Mutating a nanobody against an Aneurinibacillus DUF2642 domain-containing protein

Target, a DUF2642 domain-containing protein from Aneurinibacillus: MMQYDKYIGKMIQLTYSDLDGELVCVVGHILYTLKNRAFVFETAEEGRQLIVYNRHVLDIKEVSTPPAFTAPEIAPDNFA

Starting nanobody, numbered sequentially along the chain: DVQLVESGGGLVQAGGSLRLSCAASGFTFSDNAMYWGRQAPGKGREWVSGISSDSSNTAYASSVKGRFTISRDNAKNTLYLQMNNLKPEDTALYYCVKLLLVSGYYRLRTLDFAYWGQGTQVTVSS

In silico complex, binder last:
């Protein structure tokens, strides 16, 4: 069974290479898997559904804990 | 503290090869995907290659696919990039990259949430 089934129902940060060869990092959740090849992923921000192929996935992290490396509290205007 | 230290750069003629290394510390290397990025003169930073934590998946930018090979040794906390058939347009400062984990609802910015090492210079003469 594909290891991505264990992420169904969990909010995750997904990193993969898309069909245009670009690195994509997006937050959302896996809706369901498609045989042992791919899964449907729904983005958290806009609810967009994407088909992501297993062989293109580089990383999955559950989004449950603030990063320890977060910069000191700074106003939002410090974002690029 | 996350530290990423690149080495192996140098001057090489077109058609040559180099192998870059990145020594990683300050995090559990074997739990994390790792990436190579580069910045050529007069250009912005761009990703080059990525590898999953267990090496089961790799990805390459189209400009390097077939010429570069990413690998890792989790026992040594080391990331590698084998670069073959180098071209002058490969001239760049090469960086070892670790993406950050963020929480909550948010938009991710390309590369704004990453650690980049200090870089190692690769110069390819024609």
């Amino acid at each position: 069974m594909m290891q991505y089934d264990k992420y169904i129902g969990k909010m995750i940060q997904l990193t993969y290479s898309d069909l245009d060869g670009e690195l994509v990092c997006v937050v959302g959740h896996i809706l369901y898997t498609l045989k042992n090849r791919a899964f449907v992923f729904e983005t958290a921000e806009e609810g967009r559904q994407l088909i992501v192929y297993n062989r293109h996935v580089l990383d999955i992290k559950e989004v449950s804990t603030p990063p320890a490396f977060t910069a000191p509290e700074i106003a939002p205007d410090n974002f690029a | 503290d996350v530290q990423l230290v690149e080495s192996g750069g140098g001057l090489v003629q077109a058609g040559g090869s180099l192998r870059l290394s990145c020594a990683a510390s300050g995090f559990t290397f074997s739990d994390n995907a790792m990436y190579w990025g580069r910045q050529a003169p007069g250009k912005g930073r761009e990703w080059v290659s990525g590898i999953s934590s267990d090496s089961s998946n790799t990805a390459y930018a189209s400009s390097v696919k077939g010429r570069f090979t990413i690998s890792r040794d989790n026992a040594k906390n080391t990331l590698y990039l084998q670069m073959n058939n180098l071209k002058p347009e490969d001239t760049a400062l090469y960086y070892c990259v670790k993406l950050l984990l963020v929480s909550g609802y948010y938009r991710l910015r390309t590369l704004d949430f990453a650690y980049w090492g200090q870089g190692t210079q690769v110069t390819v003469s024609s």

All structures and effects on binding are computational predictions rather than measurements.

1. Y106D and R107Y change CDR3 residues that only graze the target's V27 and E45, respectively. The mutant's predicted affinity is roughly maintained, and the parent stays. Neither new residue makes a lasting contact, while the nanobody shifts and its framework W47 gains a hydrogen bond to the backbone of target G21. The original side chains probably contribute little in this parent.

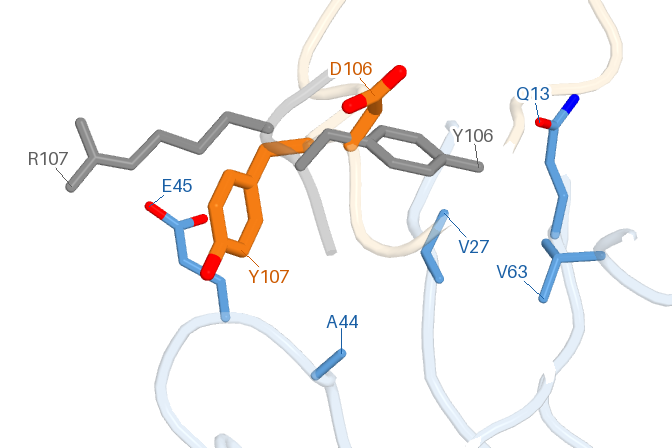
Y106D and R107Y near target V27, A44 and E45, with old side chains gray, new ones orange and target residues blue. Throughout, dashed lines are the polar contacts of just the one model drawn; only those that persist from model to model count as bonds in the text.

2. S53M and N57D lie in CDR2. S53 brushes target L58, while N57 hydrogen-bonds to the backbone of target N54 and V57 and rests against R55. With both applied, predicted binding falls sharply, and the pair is dropped. No reliable pose emerges. Aspartate lacks asparagine's hydrogen-bond donor, a plausible cause, though the bulkier methionine could also matter.

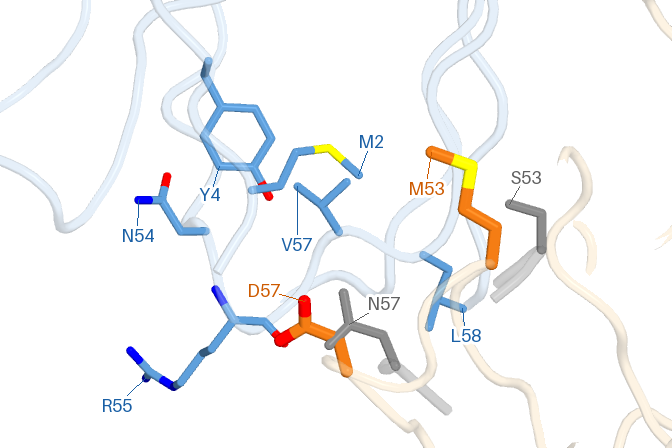
S53M and N57D beside target N54, R55, V57 and L58.

3. L100G and A114G trim CDR3. L100 hydrogen-bonds through its backbone to target Q13, and A114 has no lasting contact. The pair appears beneficial to predicted binding, and this mutant becomes the parent. G100 keeps the bond, G114 stays out of contact, and the nanobody's L111 now rests on target L23. The glycines may let the loop settle more comfortably, but their contributions cannot be separated.

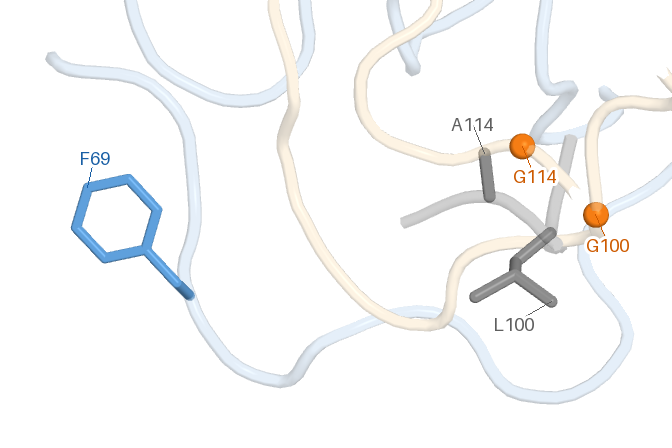
L100G and A114G, shown with target F69.

4. G100P and L111P put prolines in CDR3, where G100 bonds to target Q13 and L111 leans on target L23. Predicted affinity weakens greatly, so the parent is kept. The backbone bond to Q13 survives, but P111 loses its contact, and the nanobody's L108 meets L23 instead. Proline restricts the backbone and may distort the loop at either site.

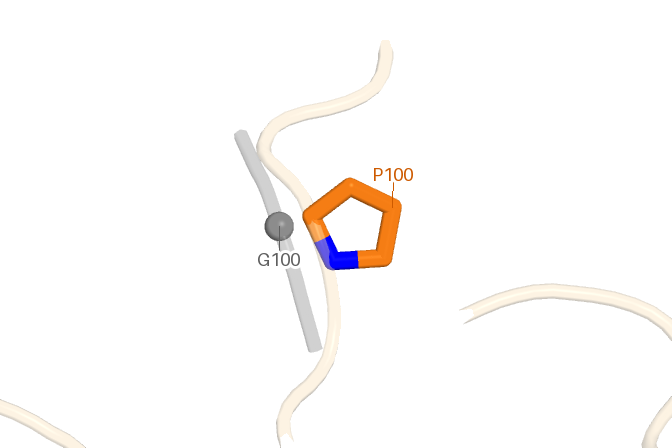
G100P, with no target residue near enough to be drawn.

5. N57E alters the CDR2 residue bonded to the target backbone, and Y105M replaces a CDR3 ring lying against target V27 and E45. When the pair is modeled, the complex is destabilized, and the parent stays. In a shifted pose, E57 still meets target R55 but makes neither backbone bond, and M105 only skims target T43 and E45. Either loss could be responsible.

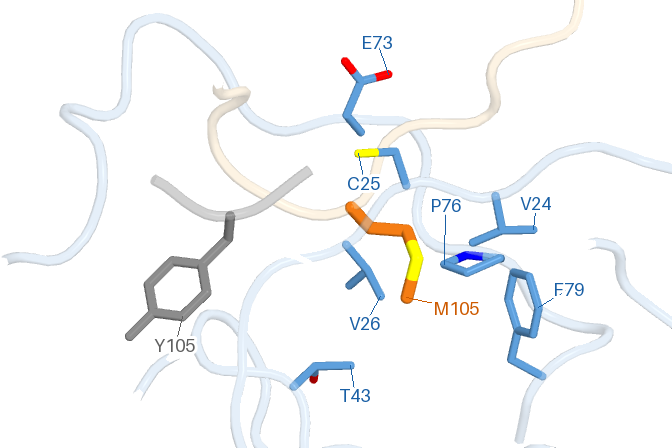
Y105M, with the old binder overlaid on the new pose, near target V24, C25, V26 and T43.

6. D31S changes a CDR1 residue whose backbone bonds to target K61, and R107K changes a CDR3 arginine close to the like-charged target R48. The mutant's predicted affinity decreases, and it is set aside. S31 keeps the bond, K107 grazes target L23, and the nanobody's F113 gains contact with target C25. These contacts do not explain the decline.

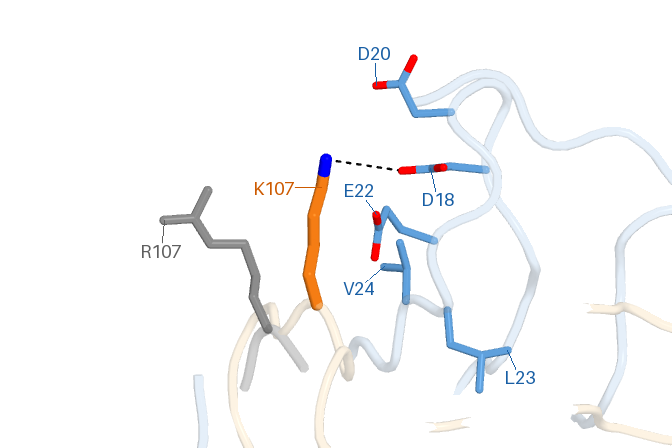
R107K, with the old binder overlaid on the new pose, near target E22, L23 and V24.

7. A33V enlarges a CDR1 residue nestled against target D59, and G100D adds a charge where CDR3 bonds to target Q13. If both are applied, binding is expected to drop steeply, so neither is kept. The complex has no dependable pose. Valine may crowd D59, or aspartate may unsettle the loop.

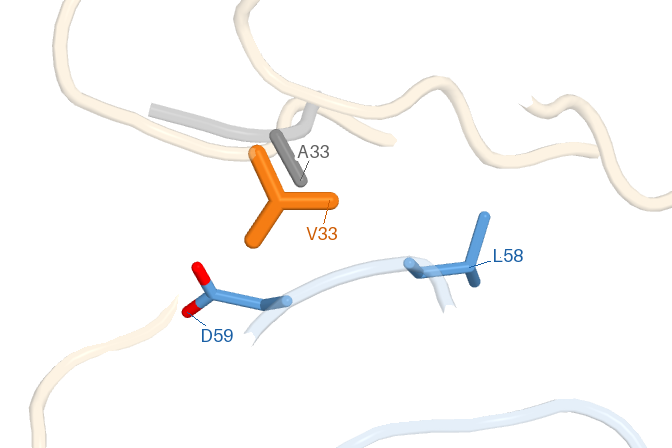
A33V beside target L58 and D59.

8. V102I and T110N are both in CDR3. V102 touches target Q13 and bonds to it through the backbone, whereas T110 has no persistent contact. The mutations appear beneficial to predicted binding, and the mutant takes over as parent. I102 keeps the Q13 contacts and also reaches target C25 and V27, while N110 forms a backbone-to-backbone hydrogen bond with target L23. Fuller hydrophobic cover and pairing with an exposed target strand could each help.

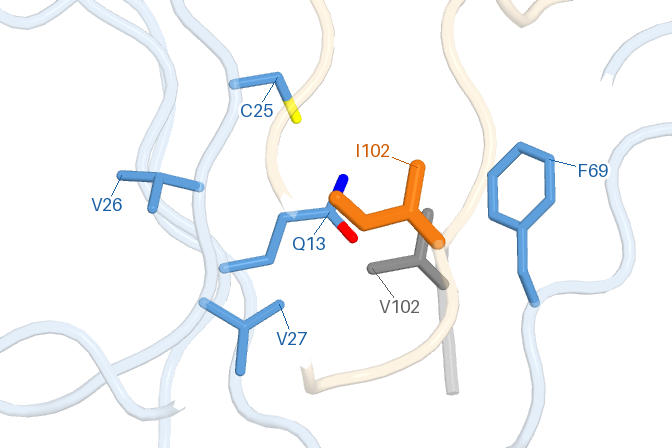
V102I, with the old binder overlaid on the new pose, beside target Q13, C25 and V27.

9. L101P and D112V replace a CDR3 leucine resting on target K61 and an aspartate with no regular target partner. Predicted affinity weakens, and the parent stands. The pose moves, leaving P101 faintly touching target Q13 and V112 skimming target A75 and D77. The nanobody's D31, I102 and F113 gain contacts with target K61, V26 and A75, respectively, but these seem not to offset the lost leucine packing or a stiffer loop.

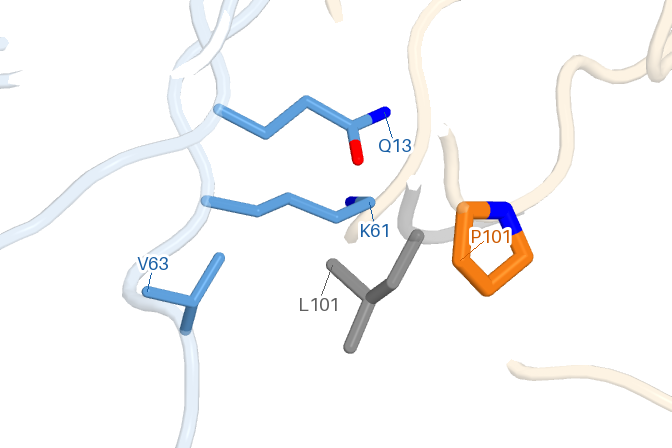
L101P near target Q13, K61 and V63.

10. L99P and L101P change CDR3 leucines that respectively graze target T15 and lie against target K61. The modeled complex is destabilized, and both are discarded. P99 makes no lasting contact, and P101 only brushes target Q13. The shifted nanobody picks up contacts with target L58, P67 and V24, but its N32 loses a hydrogen bond to K61. Both L101P mutants give up packing on K61, which suggests that this contact is useful.

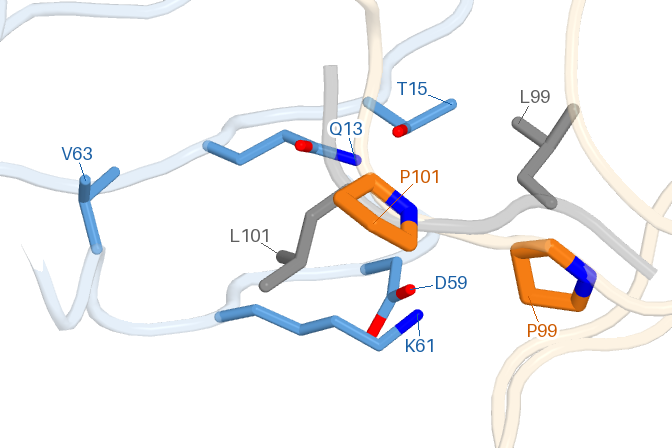
L99P and L101P near target Q13, T15, D59 and K61.

11. G104L and R109H lie in CDR3, where G104 lightly touches target V27 and P67, and R109 forms salt bridges with target D18 and E22. The mutant's predicted affinity decreases, so the parent remains. L104 only grazes V27, and H109 trades the salt bridges for faint contact with target E22 and L23. Lost charge pairing need not be the cause, since leucine may also hinder a bend that glycine allows.

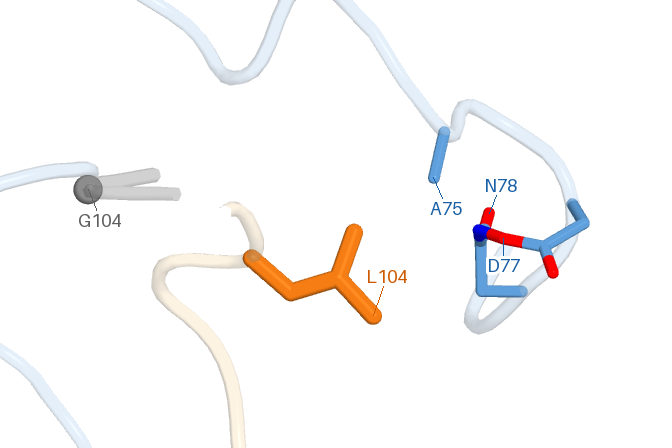
G104L, with the old binder overlaid on the new pose, near target A75, D77 and N78.

12. Y105F and Y106W swap aromatic rings in CDR3. Y105 skims target E45, and Y106 lies against target F69. With both applied, predicted binding goes down, and the tyrosines stay. F105 grazes target V27 and E45, while W106 leaves F69 for target E45 and P72. The lost aromatic contact may matter in this parent, although aspartate at 106 was tolerated before that contact formed.

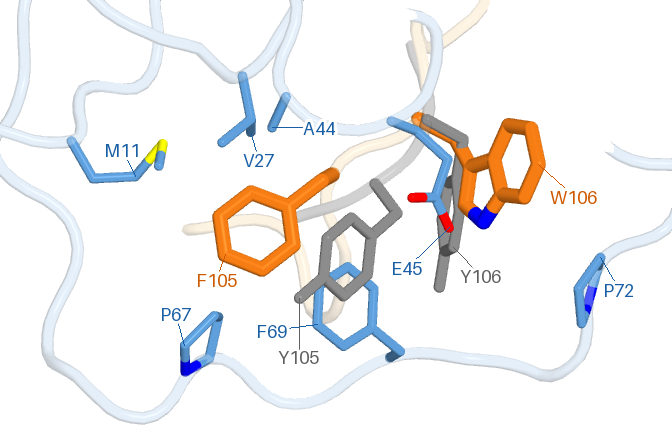
Y105F and Y106W among target V27, E45, F69 and P72.

13. N57W replaces the CDR2 asparagine bonded to target N54 and V57, and F113I changes a CDR3 residue with no stable contact. The pair appears severely detrimental to predicted binding and is dropped. No trustworthy pose results. The likelier cause is tryptophan, whose large ring cannot reproduce the compact amide's hydrogen bonding.

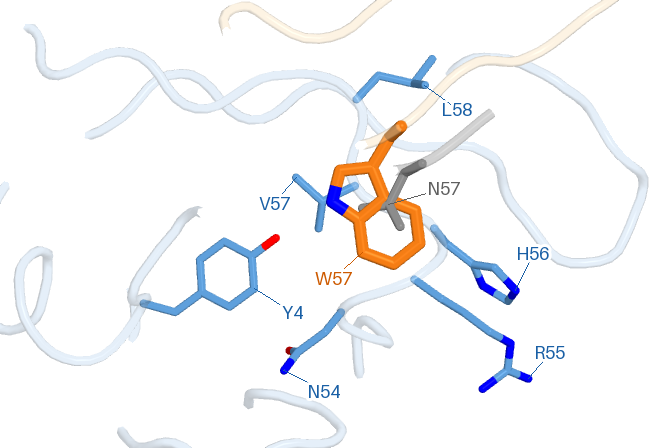
N57W beside target N54, R55, V57 and L58.

14. R109Q removes the CDR3 charge paired with target D18 and E22, and F113Y adds a hydroxyl to a ring without lasting contacts. Predicted affinity is left about as it is, and the parent is retained. Q109 merely brushes target E22, L23 and V24, and Y113 stays unengaged. The salt bridges therefore look dispensable, perhaps because water competes for these charges. This casts more suspicion on G104L in mutant 11.

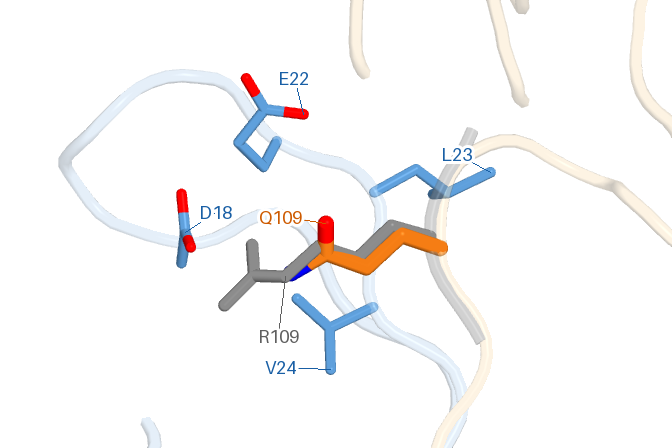
R109Q beside target D18, E22, L23 and V24.

15. Y35L replaces a CDR1 ring spanning target T15 and L23, and F113T shrinks a CDR3 residue that has no steady partner. In the model the complex is destabilized, so the parent stays. The pose shifts, with L35 touching only L23, the nanobody's L99 taking up T15, and T113 unengaged. Leucine may be too small to cover the patch, though F113T could also disturb the loop.

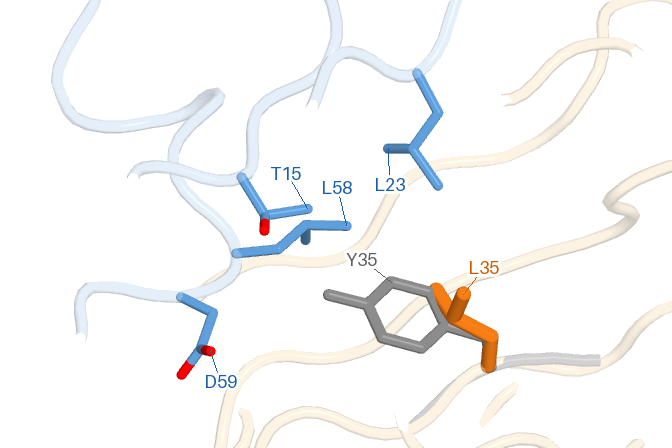
Y35L near target T15, L23 and L58.

16. G100A and R107K are conservative CDR3 mutations. G100 bonds to target Q13, and R107 rests on target V26 near R48. The mutant's predicted affinity decreases sharply, and it is not kept. A100 loses the Q13 bond and K107 only grazes target L23 and V24, while the nanobody's D31 gains a backbone bond to target K61. Either loss may count. Leucine at 100 did keep the bond in the starting design, so size alone is an unlikely explanation.

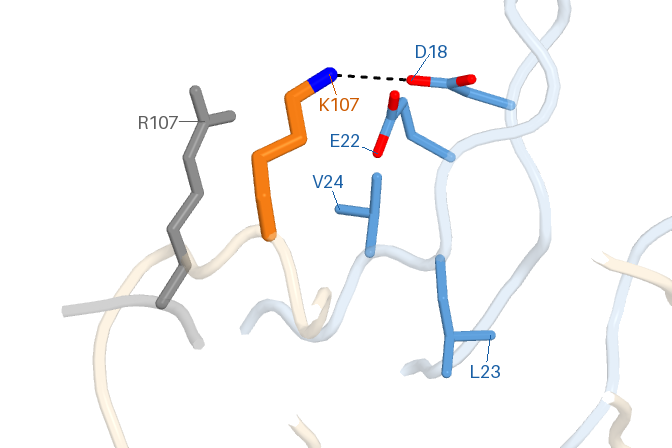
R107K, with the old binder overlaid on the new pose, near target E22, L23 and V24.

17. N57W and T58V change CDR2 neighbors, with N57 bonded to the target backbone and T58 lightly touching target L58. If both are applied, predicted binding plunges, and the parent is unchanged. Again there is no reliable pose. Every replacement of N57 fares worse, whatever mutation accompanies it, which implicates the loss of its amide.

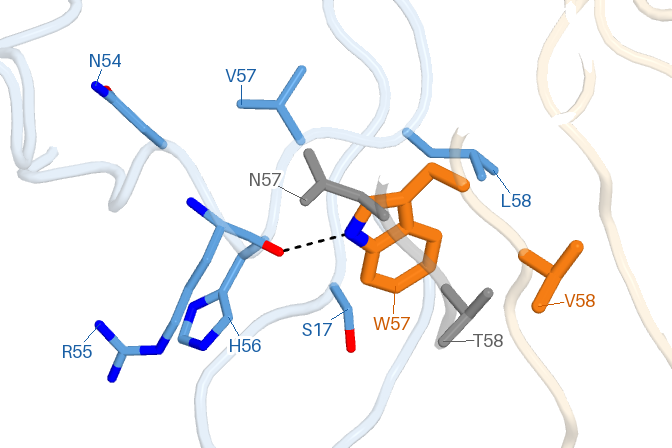
N57W and T58V beside target N54, R55, V57 and L58.

The best design is mutant 8, carrying L100G, V102I, T110N and A114G. It is predicted to bind far better than the starting nanobody, with moderate confidence in the modeled interface.

Final sequence: DVQLVESGGGLVQAGGSLRLSCAASGFTFSDNAMYWGRQAPGKGREWVSGISSDSSNTAYASSVKGRFTISRDNAKNTLYLQMNNLKPEDTALYYCVKLGLISGYYRLRNLDFGYWGQGTQVTVSS

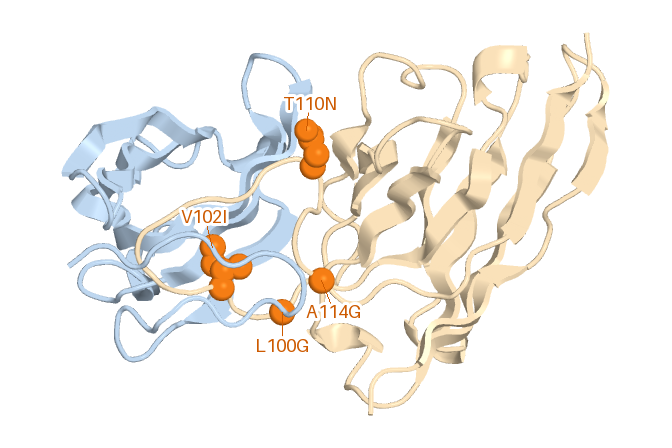
The final complex, with the target pale blue, the nanobody pale orange and mutated side chains as orange spheres.

The predictions favor a binder whose CDR3 runs along the target's exposed strands. Backbone hydrogen bonds link the nanobody's G100 and I102 to target Q13, its L108 to target C25, and its N110 to target L23. Hydrophobic side chains complete the fit: isoleucine at 102 over target C25 and V27, leucine at 101 against target K61, and leucine at 111 on target L23. Tyrosine is favored at 35, across target T15 and L23, and at 106, against target F69. In CDR2, the clearest preference is asparagine at 57, bonded to the backbone of target N54 and V57. The charge at nanobody position 109 appears optional.

The predictions disfavor acidic or bulky residues at 57, prolines in CDR3, lysine at 107, and proline, aspartate or alanine in place of G100. Because all mutations came in pairs, these preferences remain inferences, firmest where a position gave similar results with different partners.